Student: Which surface does this antibody Fv cover on its target, a type II toxin-antitoxin system VapC family toxin from Roseobacteraceae?

Target: MTHLIDTVEIFRIVGGVEDGDPLLEAIKEVSQNGKLFISVVSHGEILSQIERVPDEALRKTASQNYKQLIASIGSTRLVSFDSPVAAKWATLTSQFSAEDYPDASSEAIMVAATAEYFGYTLICQEEGWHKFLKDTKFLYV

Starting design: VH: QVQLQESGPGLVKPSETLSLTCAVSGYSISNFKQWGWIRQPPGKGLEWIGSIFNTGSKFYNPSLKSRVTISVDTSKNQFSLKLSSVTAADTAVYYCAGRKRLSQLFDNWGQGTLVTVSS VL: QSVLTQPPSVSAAPGQKVTISCSGSSSKNGDYDVSWYQQLPGTAPKRLIYDNNNRPSGIPDRFSGSKSGTSATLGITGLQTGDEADYYCGTLFFYVISVFGGGTKLEIK

Modelled complex:
């Protein structure tokens, strides 16, 4: 079974989630039993946030944690956001008002659209707007 | 109306464990995205101690990490702080706080409780 | 030392305007979203501004926020004696790491 990890969960890893955390255990199990992917949208958000950190030590640690994650999954597991995925994103965006769901950013919906288009199971936290994504598969952590 | 209230001993002896509970009323803590603890030594600024995500992930200020435990009990609508091996430097007003949105810093704060570390 | 730097104090007369700055220790790549908190004497912090320039419901429009590059600013116009308080900036990194500035005491003279 193939999974896509959502941006917020990557941020937890980058921010220094503890060994033995259920998130890390879930990722290990998923990776041992199948393929794990990261969206290039998530990739861009992670790198952008790391560059925004004013504290050099925190920035360096976050960068190291992210590089370790990328090394563990392999660079071929970065999933592009191209024309067919953009079409899926447009469809998903039309299904609810983002004003009613402020955590449903354009980027968050782009990652969900990537998961739905490729048939990947999205590893994420449950959100109220997910009820509108009827063809998306979720693994809530 | 959402209210957060800290409780626990106001006096703790050096080397012992400081233990506080935050009780939430008027709102289910399961609807917060994160629950956190912040302290303020007398006459000084705010220092984030640590937080727990609603998924169970825990994050601590690196300067305190080895001594901090945060836990949540959603069935009691409460979350708690333990800080081990305290010294006089841990004397502070302790605040609990929550945030309802992933992208925003704490929007709900308790009243604060002074904890003095003294023999 | 705080990652976010604020002046230790500012002062102004009633009716005047004051600004309080908040900046990161490294400015090269630091474009981060800032919240502002007011702490009246003996009370808990109260959020005045989030996402650099948005006011929560119930906060008067004489409180304003802005950000230019790596420096954020809280502006307070029409100063009242009740505005005498400590003011803190804060930010959230990676949705998980909370950071506060050192605080600024506003004195009304």
């Amino acid at each position: 079974m193939t999974h896509l990890i959502d941006t917020v969960e990557i941020f937890r890893i980058v921010g220094g989630v503890e060994d033995g955390d259920p998130l890390l255990e879930a990722i290990k199990e998923v990776s041992q039993n199948g393929k794990l992917f990261i969206s290039v949208v998530s990739h861009g958000e992670i790198l952008s946030q790391i560059e925004r950190v004013p504290d050099e030590a925190l920035r360096k640690t976050a960068s190291q944690n992210y590089k370790q994650l990328i090394a563990s999954i392999g660079s071929t597991r970065l999933v592009s956001f191209d024309s067919p995925v953009a079409a899926k994103w447009a469809t998903l965006t039309s299904q609810f008002s983002a004003e009613d769901y402020p955590d449903a950013s354009s980027e968050a919906i782009m990652v969900a659209a990537t998961a739905e288009y490729f048939g990947y199971t999205l590893i994420c936290q449950e959100e109220g707007w997910h009820k509108f994504l009827k063809d998306t598969k979720f693994l809530y952590v | 109306q959402v209210q957060l209230q800290e409780s626990g001993p106001g006096l703790v002896k050096p080397s012992e464990t400081l233990s506080l509970t935050c009780a939430v009323s008027g709102y289910s803590i399961s609807n917060f995205k994160q629950w956190g603890w912040i302290r303020q030594p007398p006459g000084k600024g705010l220092e984030w101690i640590g937080s727990i995500f609603n998924t169970g992930s825990k994050f601590y200020n690196p300067s305190l990490k080895s001594r901090v435990t945060i836990s949540v009990d959603t069935s009691k609508n409460q979350f708690s702080l333990k800080l081990s091996s305290v010294t006089a430097a841990d004397t502070a007003v302790y605040y609990c706080a929550g945030r309802k949105r992933l992208s925003q810093l704490f929007d709900n704060w308790g009243q604060g409780t002074l904890v003095t570390v003294s023999s | 030392q705080s990652v976010l730097t604020q002046p230790p104090s500012v002062s102004a007369a009633p009716g005047q305007k004051v600004t309080i700055s908040c900046s990161g220790s490294s400015s090269k790549n630091g474009d981060y979203d800032v919240s502002w908190y007011q702490q009246l004497p003996g009370t808990a912090p109260k959020r005045l501004i989030y996402d650099n320039n948005n006011r929560p419901s119930g906060i008067p429009d004489r409180f304003s926020g802005s950000k230019s590059g790596t420096s954020a600013t809280l502006g307070i116009t029409g100063l009242q004696t009740g505005d005498e308080a400590d003011y803190y900036c804060g930010t959230l990194f990676f949705y998980v790491i909370s950071v506060f500035g050192g605080g600024t005491k506003l004195e009304i003279k």

Tutor: Numbering sequentially along each chain, the light chain (LC) covers a largely hydrophobic patch around target Phe11, Val14, Ile50, Val53 and Leu58. The heavy chain (HC) lies over target Arg12 and loops bearing Asp21, Asp103 and Glu127. None of these binders has been made or assayed, so every structure and outcome is a prediction.

Student: If we make LC p.Phe94Val, do we lose affinity?

Tutor: Yes, predicted affinity falls sharply. In CDR-L3, Phe94 nestles among target Phe11, Val14, Gln49, Ile50, Val53, Leu58 and Ala62, and its backbone hydrogen-bonds to Gln49. Valine loses that bond and reaches only Phe11, Gln49 and Val53. It is probably too short for this pocket.

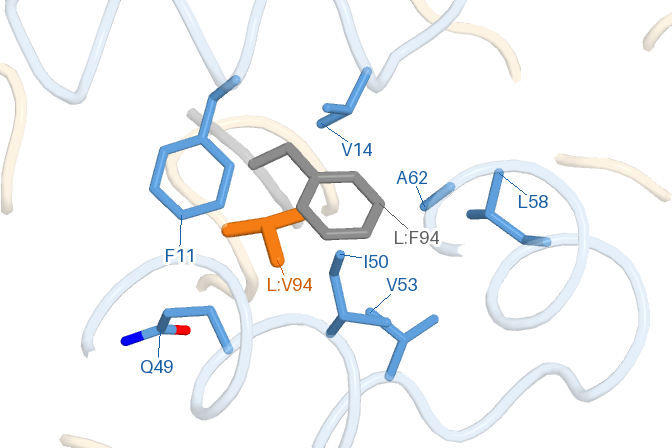
LC p.Phe94Val beside target Phe11, Ile50 and Val53, with the old side chain gray, the new one orange and target residues blue. Only one of the repeated predictions is pictured each time, with dashes for its possible hydrogen bonds; the text follows the consensus of the predictions, so the two can differ.

Student: Is binding stronger or weaker with LC p.Asp31Glu?

Tutor: Neither; it is predicted to be about equal. This CDR-L1 residue hydrogen-bonds to target Arg52 through its backbone, which glutamate does just as aspartate does, with the same charge.

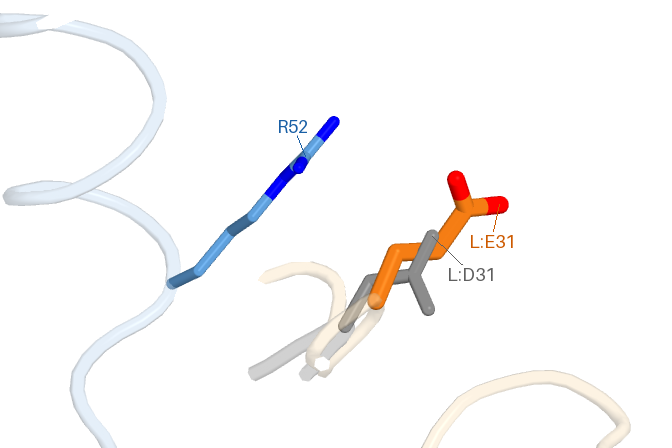
LC p.Asp31Glu beside target Arg52.

Student: Is LC p.Phe94Leu likely to gain or lose affinity?

Tutor: Likely neither; modelled affinity holds. Leucine gives up target Val14, Leu58, Ala62 and the backbone hydrogen bond, but keeps Phe11, Gln49, Val53 and, unlike valine, Ile50. This suggests that sufficient hydrophobic reach matters more than a ring. The starting design remains the baseline.

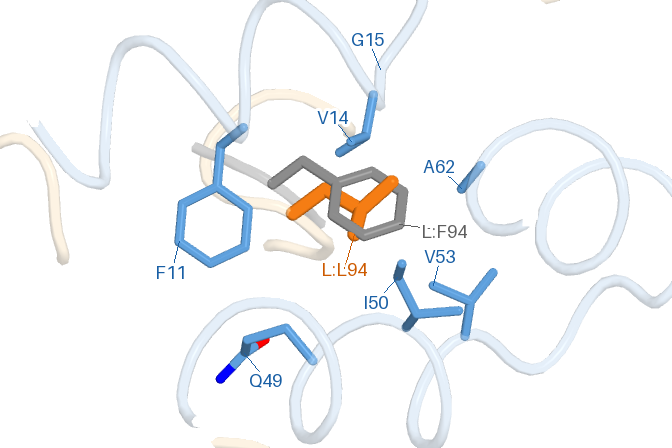
LC p.Phe94Leu beside target Phe11, Gln49, Ile50 and Val53.

Student: Does HC p.Lys33Arg cost us affinity?

Tutor: No, we are predicted to gain it. Lys33, in CDR-H1, forms a salt bridge with target Glu127, whereas arginine bridges both Glu127 and Asp103. Its broad guanidinium group seems well suited to spanning these acids. Although LC Asp31 loses its hydrogen bond to target Arg52, this mutant becomes the baseline.

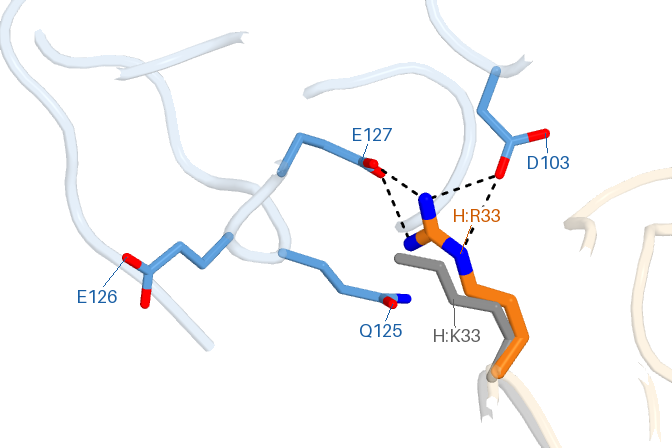
HC p.Lys33Arg beside target Asp103 and Glu127.

Student: With HC Arg33 in place, does LC p.Phe94Val bind more strongly or more weakly?

Tutor: Much more weakly, by prediction. Valine touches target Phe11, Val14 and Gln49 but loses Ile50, Val53, Leu58 and Ala62, and neighbouring LC Tyr95 comes away from target Val8. The extra salt bridge apparently cannot make up for an underfilled pocket.

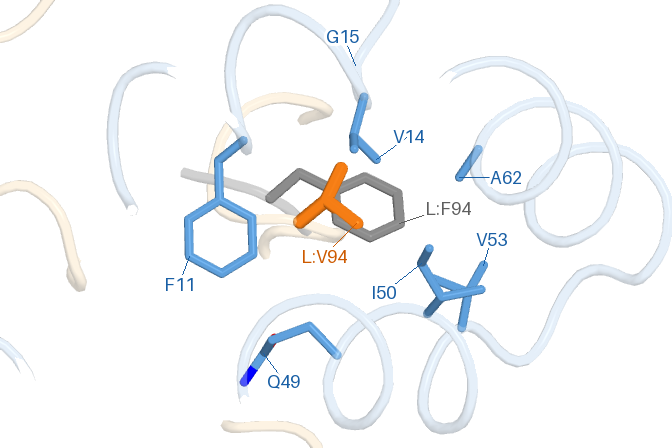
LC p.Phe94Val beside target Phe11, Val14, Gln49 and Ile50.

Student: Should we expect a gain or a loss from HC p.Ser57Gly?

Tutor: A loss of predicted affinity. Ser57, in CDR-H2, hydrogen-bonds to target Arg12 and Asp21, as suits a hydroxyl that can both accept and donate. Glycine only grazes them. A salt bridge appears between HC Lys65 and target Glu18, but does not seem to compensate.

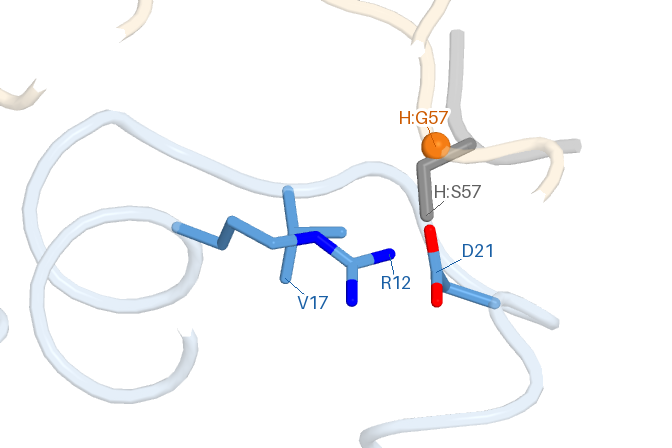
HC p.Ser57Gly beside target Arg12, Val17 and Asp21.

Student: If we make HC p.Arg101Asn, does affinity drop?

Tutor: No, computed affinity is kept. Arg101, in CDR-H3, rests against target Pro102, while asparagine just brushes Pro102 and Asp103. Neither arginine's length nor its charge appears essential. With no clear gain, the baseline keeps arginine.

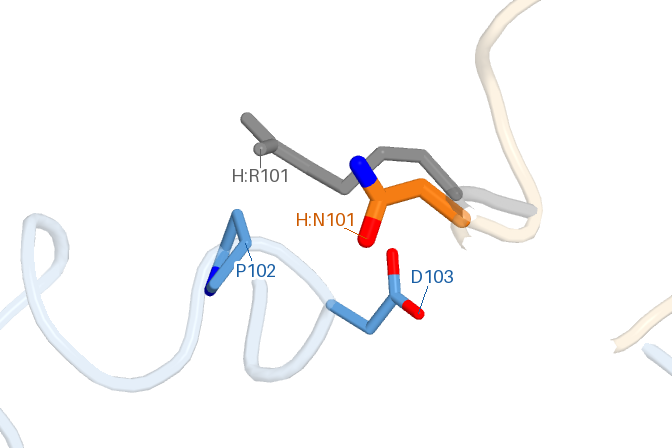
HC p.Arg101Asn beside target Pro102 and Asp103.

Student: Which word fits binding after LC p.Asn29Val, stronger or weaker?

Tutor: Neither; the prediction is about equal. Both residues sit at the fringe of the interface in CDR-L1, scarcely meeting target Arg52, so trading polar for hydrophobic probably changes little. Asparagine stays.

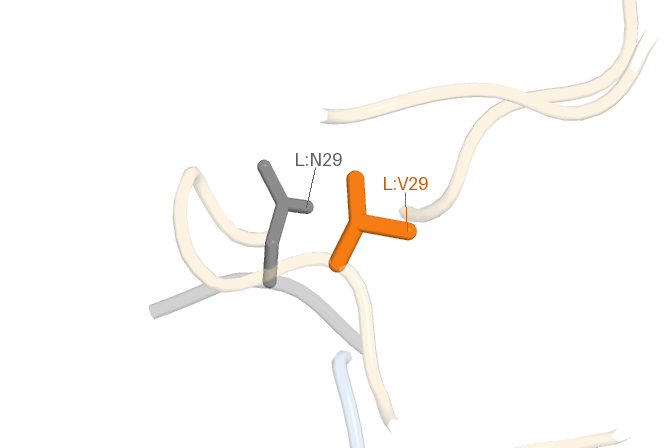
LC p.Asn29Val, with no target residue near enough to be drawn.

Student: How would you assess HC p.Arg101Gly, a gain or a loss?

Tutor: It is predicted to lose affinity. Arginine's packing on target Pro102 goes, glycine makes no lasting contact, and LC Tyr32 slips off target Pro54. Since asparagine is tolerated with so little contact, the cost may come from glycine making the loop more flexible.

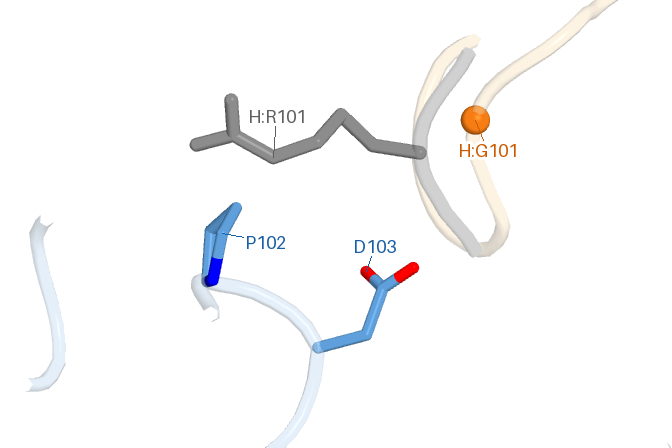
HC p.Arg101Gly beside target Pro102 and Asp103.

Student: Do we lose affinity with HC p.Gly56Lys?

Tutor: No, we gain a great deal in the model. Gly56, in CDR-H2, has no persistent contact, but lysine is long enough to lie against target Val141 and hydrogen-bond to its backbone. HC Thr55 releases target Gln125 and Val141, while HC Asn54 now packs and hydrogen-bonds with Gln125 and HC Phe53 meets target Val8. The benefit probably combines the new anchor with this resettling of the loop. The mutant is our new baseline.

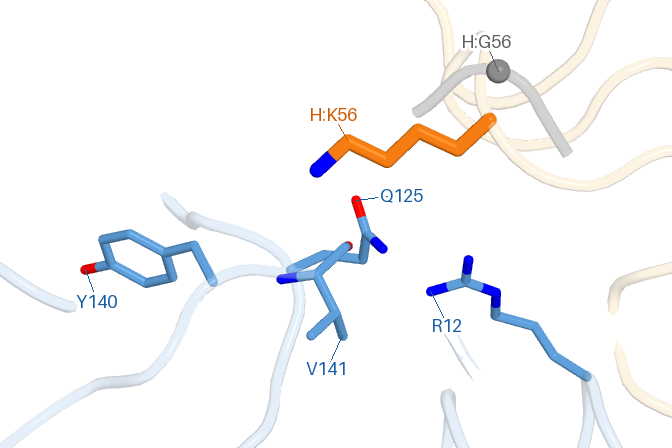
HC p.Gly56Lys beside target Gln125, Tyr140 and Val141.

Student: Is the LC p.Phe94Tyr mutant a stronger or a weaker binder?

Tutor: Neither; predicted binding is about equal. Tyrosine keeps most of phenylalanine's packing, including target Ile50. It trades packing on target Leu58 for a hydrogen bond to that residue's backbone, and its own backbone bonds to target Gln49. The pocket seems to accept the hydroxyl without rewarding it, so phenylalanine stays.

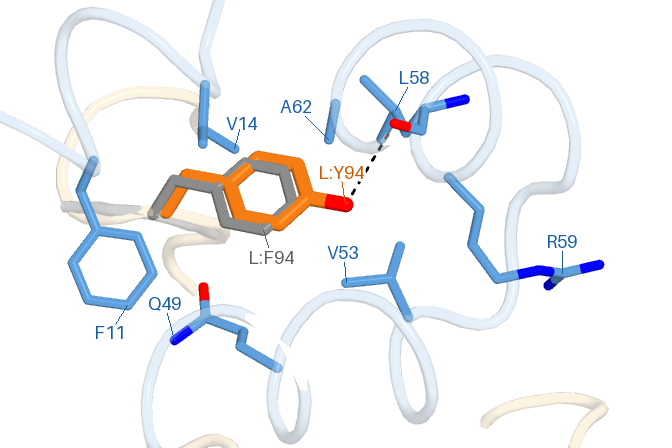
LC p.Phe94Tyr beside target Phe11, Gln49, Leu58 and Ala62.

Student: Is affinity likely to rise or fall with LC p.Ile97Asp?

Tutor: It is predicted to fall steeply. Ile97, in CDR-L3, only skims target Gly15 and Leu58, and aspartate skims Gly15 alone, which hardly explains so large an effect. However, LC Phe93 also loses target Val53, and LC Phe94 loses Leu58 while picking up Gly15. A charge beside the hydrophobic patch may be costly to shield from water and may unsettle the loop.

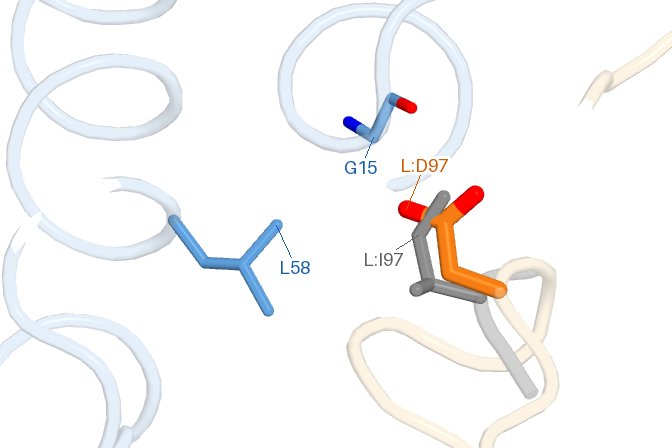
LC p.Ile97Asp beside target Gly15 and Leu58.

Student: If we make HC p.Arg33Pro, is affinity lost?

Tutor: Yes, computed affinity drops heavily. The salt bridges to target Asp103 and Glu127 vanish, and proline holds no contact in their place. Packing of HC Phe53 on target Val8 and HC Asn54 on target Gln125 also goes. Losing the positive charge is a likely cause, though proline may distort the backbone too.

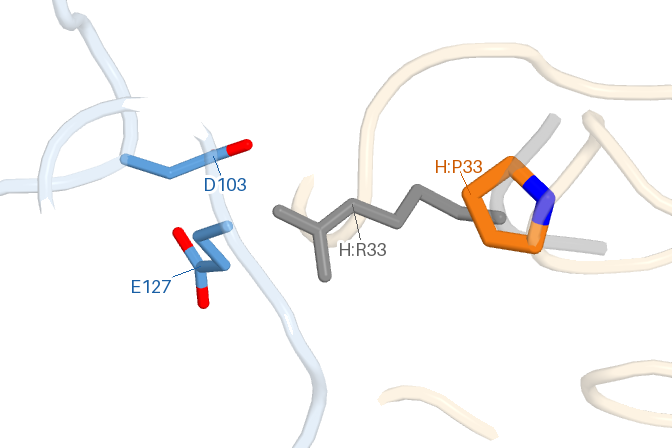
HC p.Arg33Pro beside target Asp103 and Glu127.

Student: Stronger or weaker binding for HC p.Trp35Val?

Tutor: Stronger, by prediction, so it becomes the baseline. Neither residue at this CDR-H1 position stays in touch with the target, and the only new contact is a hydrogen bond from LC Ser25 to the backbone of target Pro54. The contacts leave the gain largely unexplained; a smaller residue might let the binder's loops settle differently.

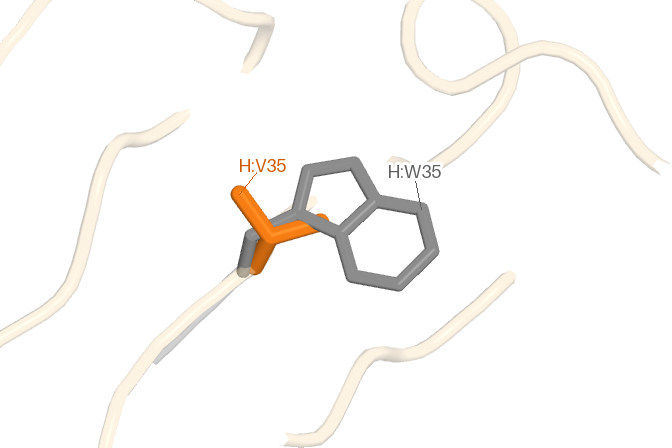
HC p.Trp35Val, with no target residue near enough to be drawn.

Student: Which design comes out best overall?

Tutor: The one carrying HC p.Lys33Arg, p.Trp35Val and p.Gly56Lys, with the LC unchanged. Its interface is confidently modelled, and its predicted binding is far better than the starting design's.

Final design: VH: QVQLQESGPGLVKPSETLSLTCAVSGYSISNFRQVGWIRQPPGKGLEWIGSIFNTKSKFYNPSLKSRVTISVDTSKNQFSLKLSSVTAADTAVYYCAGRKRLSQLFDNWGQGTLVTVSS VL: QSVLTQPPSVSAAPGQKVTISCSGSSSKNGDYDVSWYQQLPGTAPKRLIYDNNNRPSGIPDRFSGSKSGTSATLGITGLQTGDEADYYCGTLFFYVISVFGGGTKLEIK

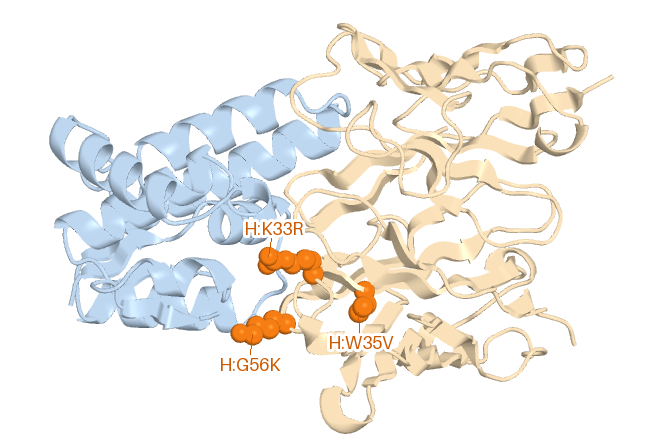
The final complex, with the target pale blue, the binder pale orange and side chains that differ from the start as orange spheres.

Student: So what does this target want from a binder?

Tutor: On its hydrophobic patch, the predictions favor a side chain at LC 94 that reaches target Ile50: phenylalanine, leucine or tyrosine. LC Phe93 and Tyr95 pack alongside, with isoleucine nearby at LC 97.

On the polar side, they favor arginine at HC 33 to span target Asp103 and Glu127, lysine at HC 56 to reach target Val141, and serine at HC 57 to hydrogen-bond with target Arg12 and Asp21. HC Phe53 and Phe59 also pack on Arg12, though no mutant probes them. Valine is preferred to tryptophan at HC 35, seemingly for indirect reasons, while LC 29, LC 31 and HC 101 each tolerate an alternative.

The predictions argue against shrinking LC 94 to valine, putting aspartate at LC 97, proline at HC 33, or glycine at HC 57 or 101.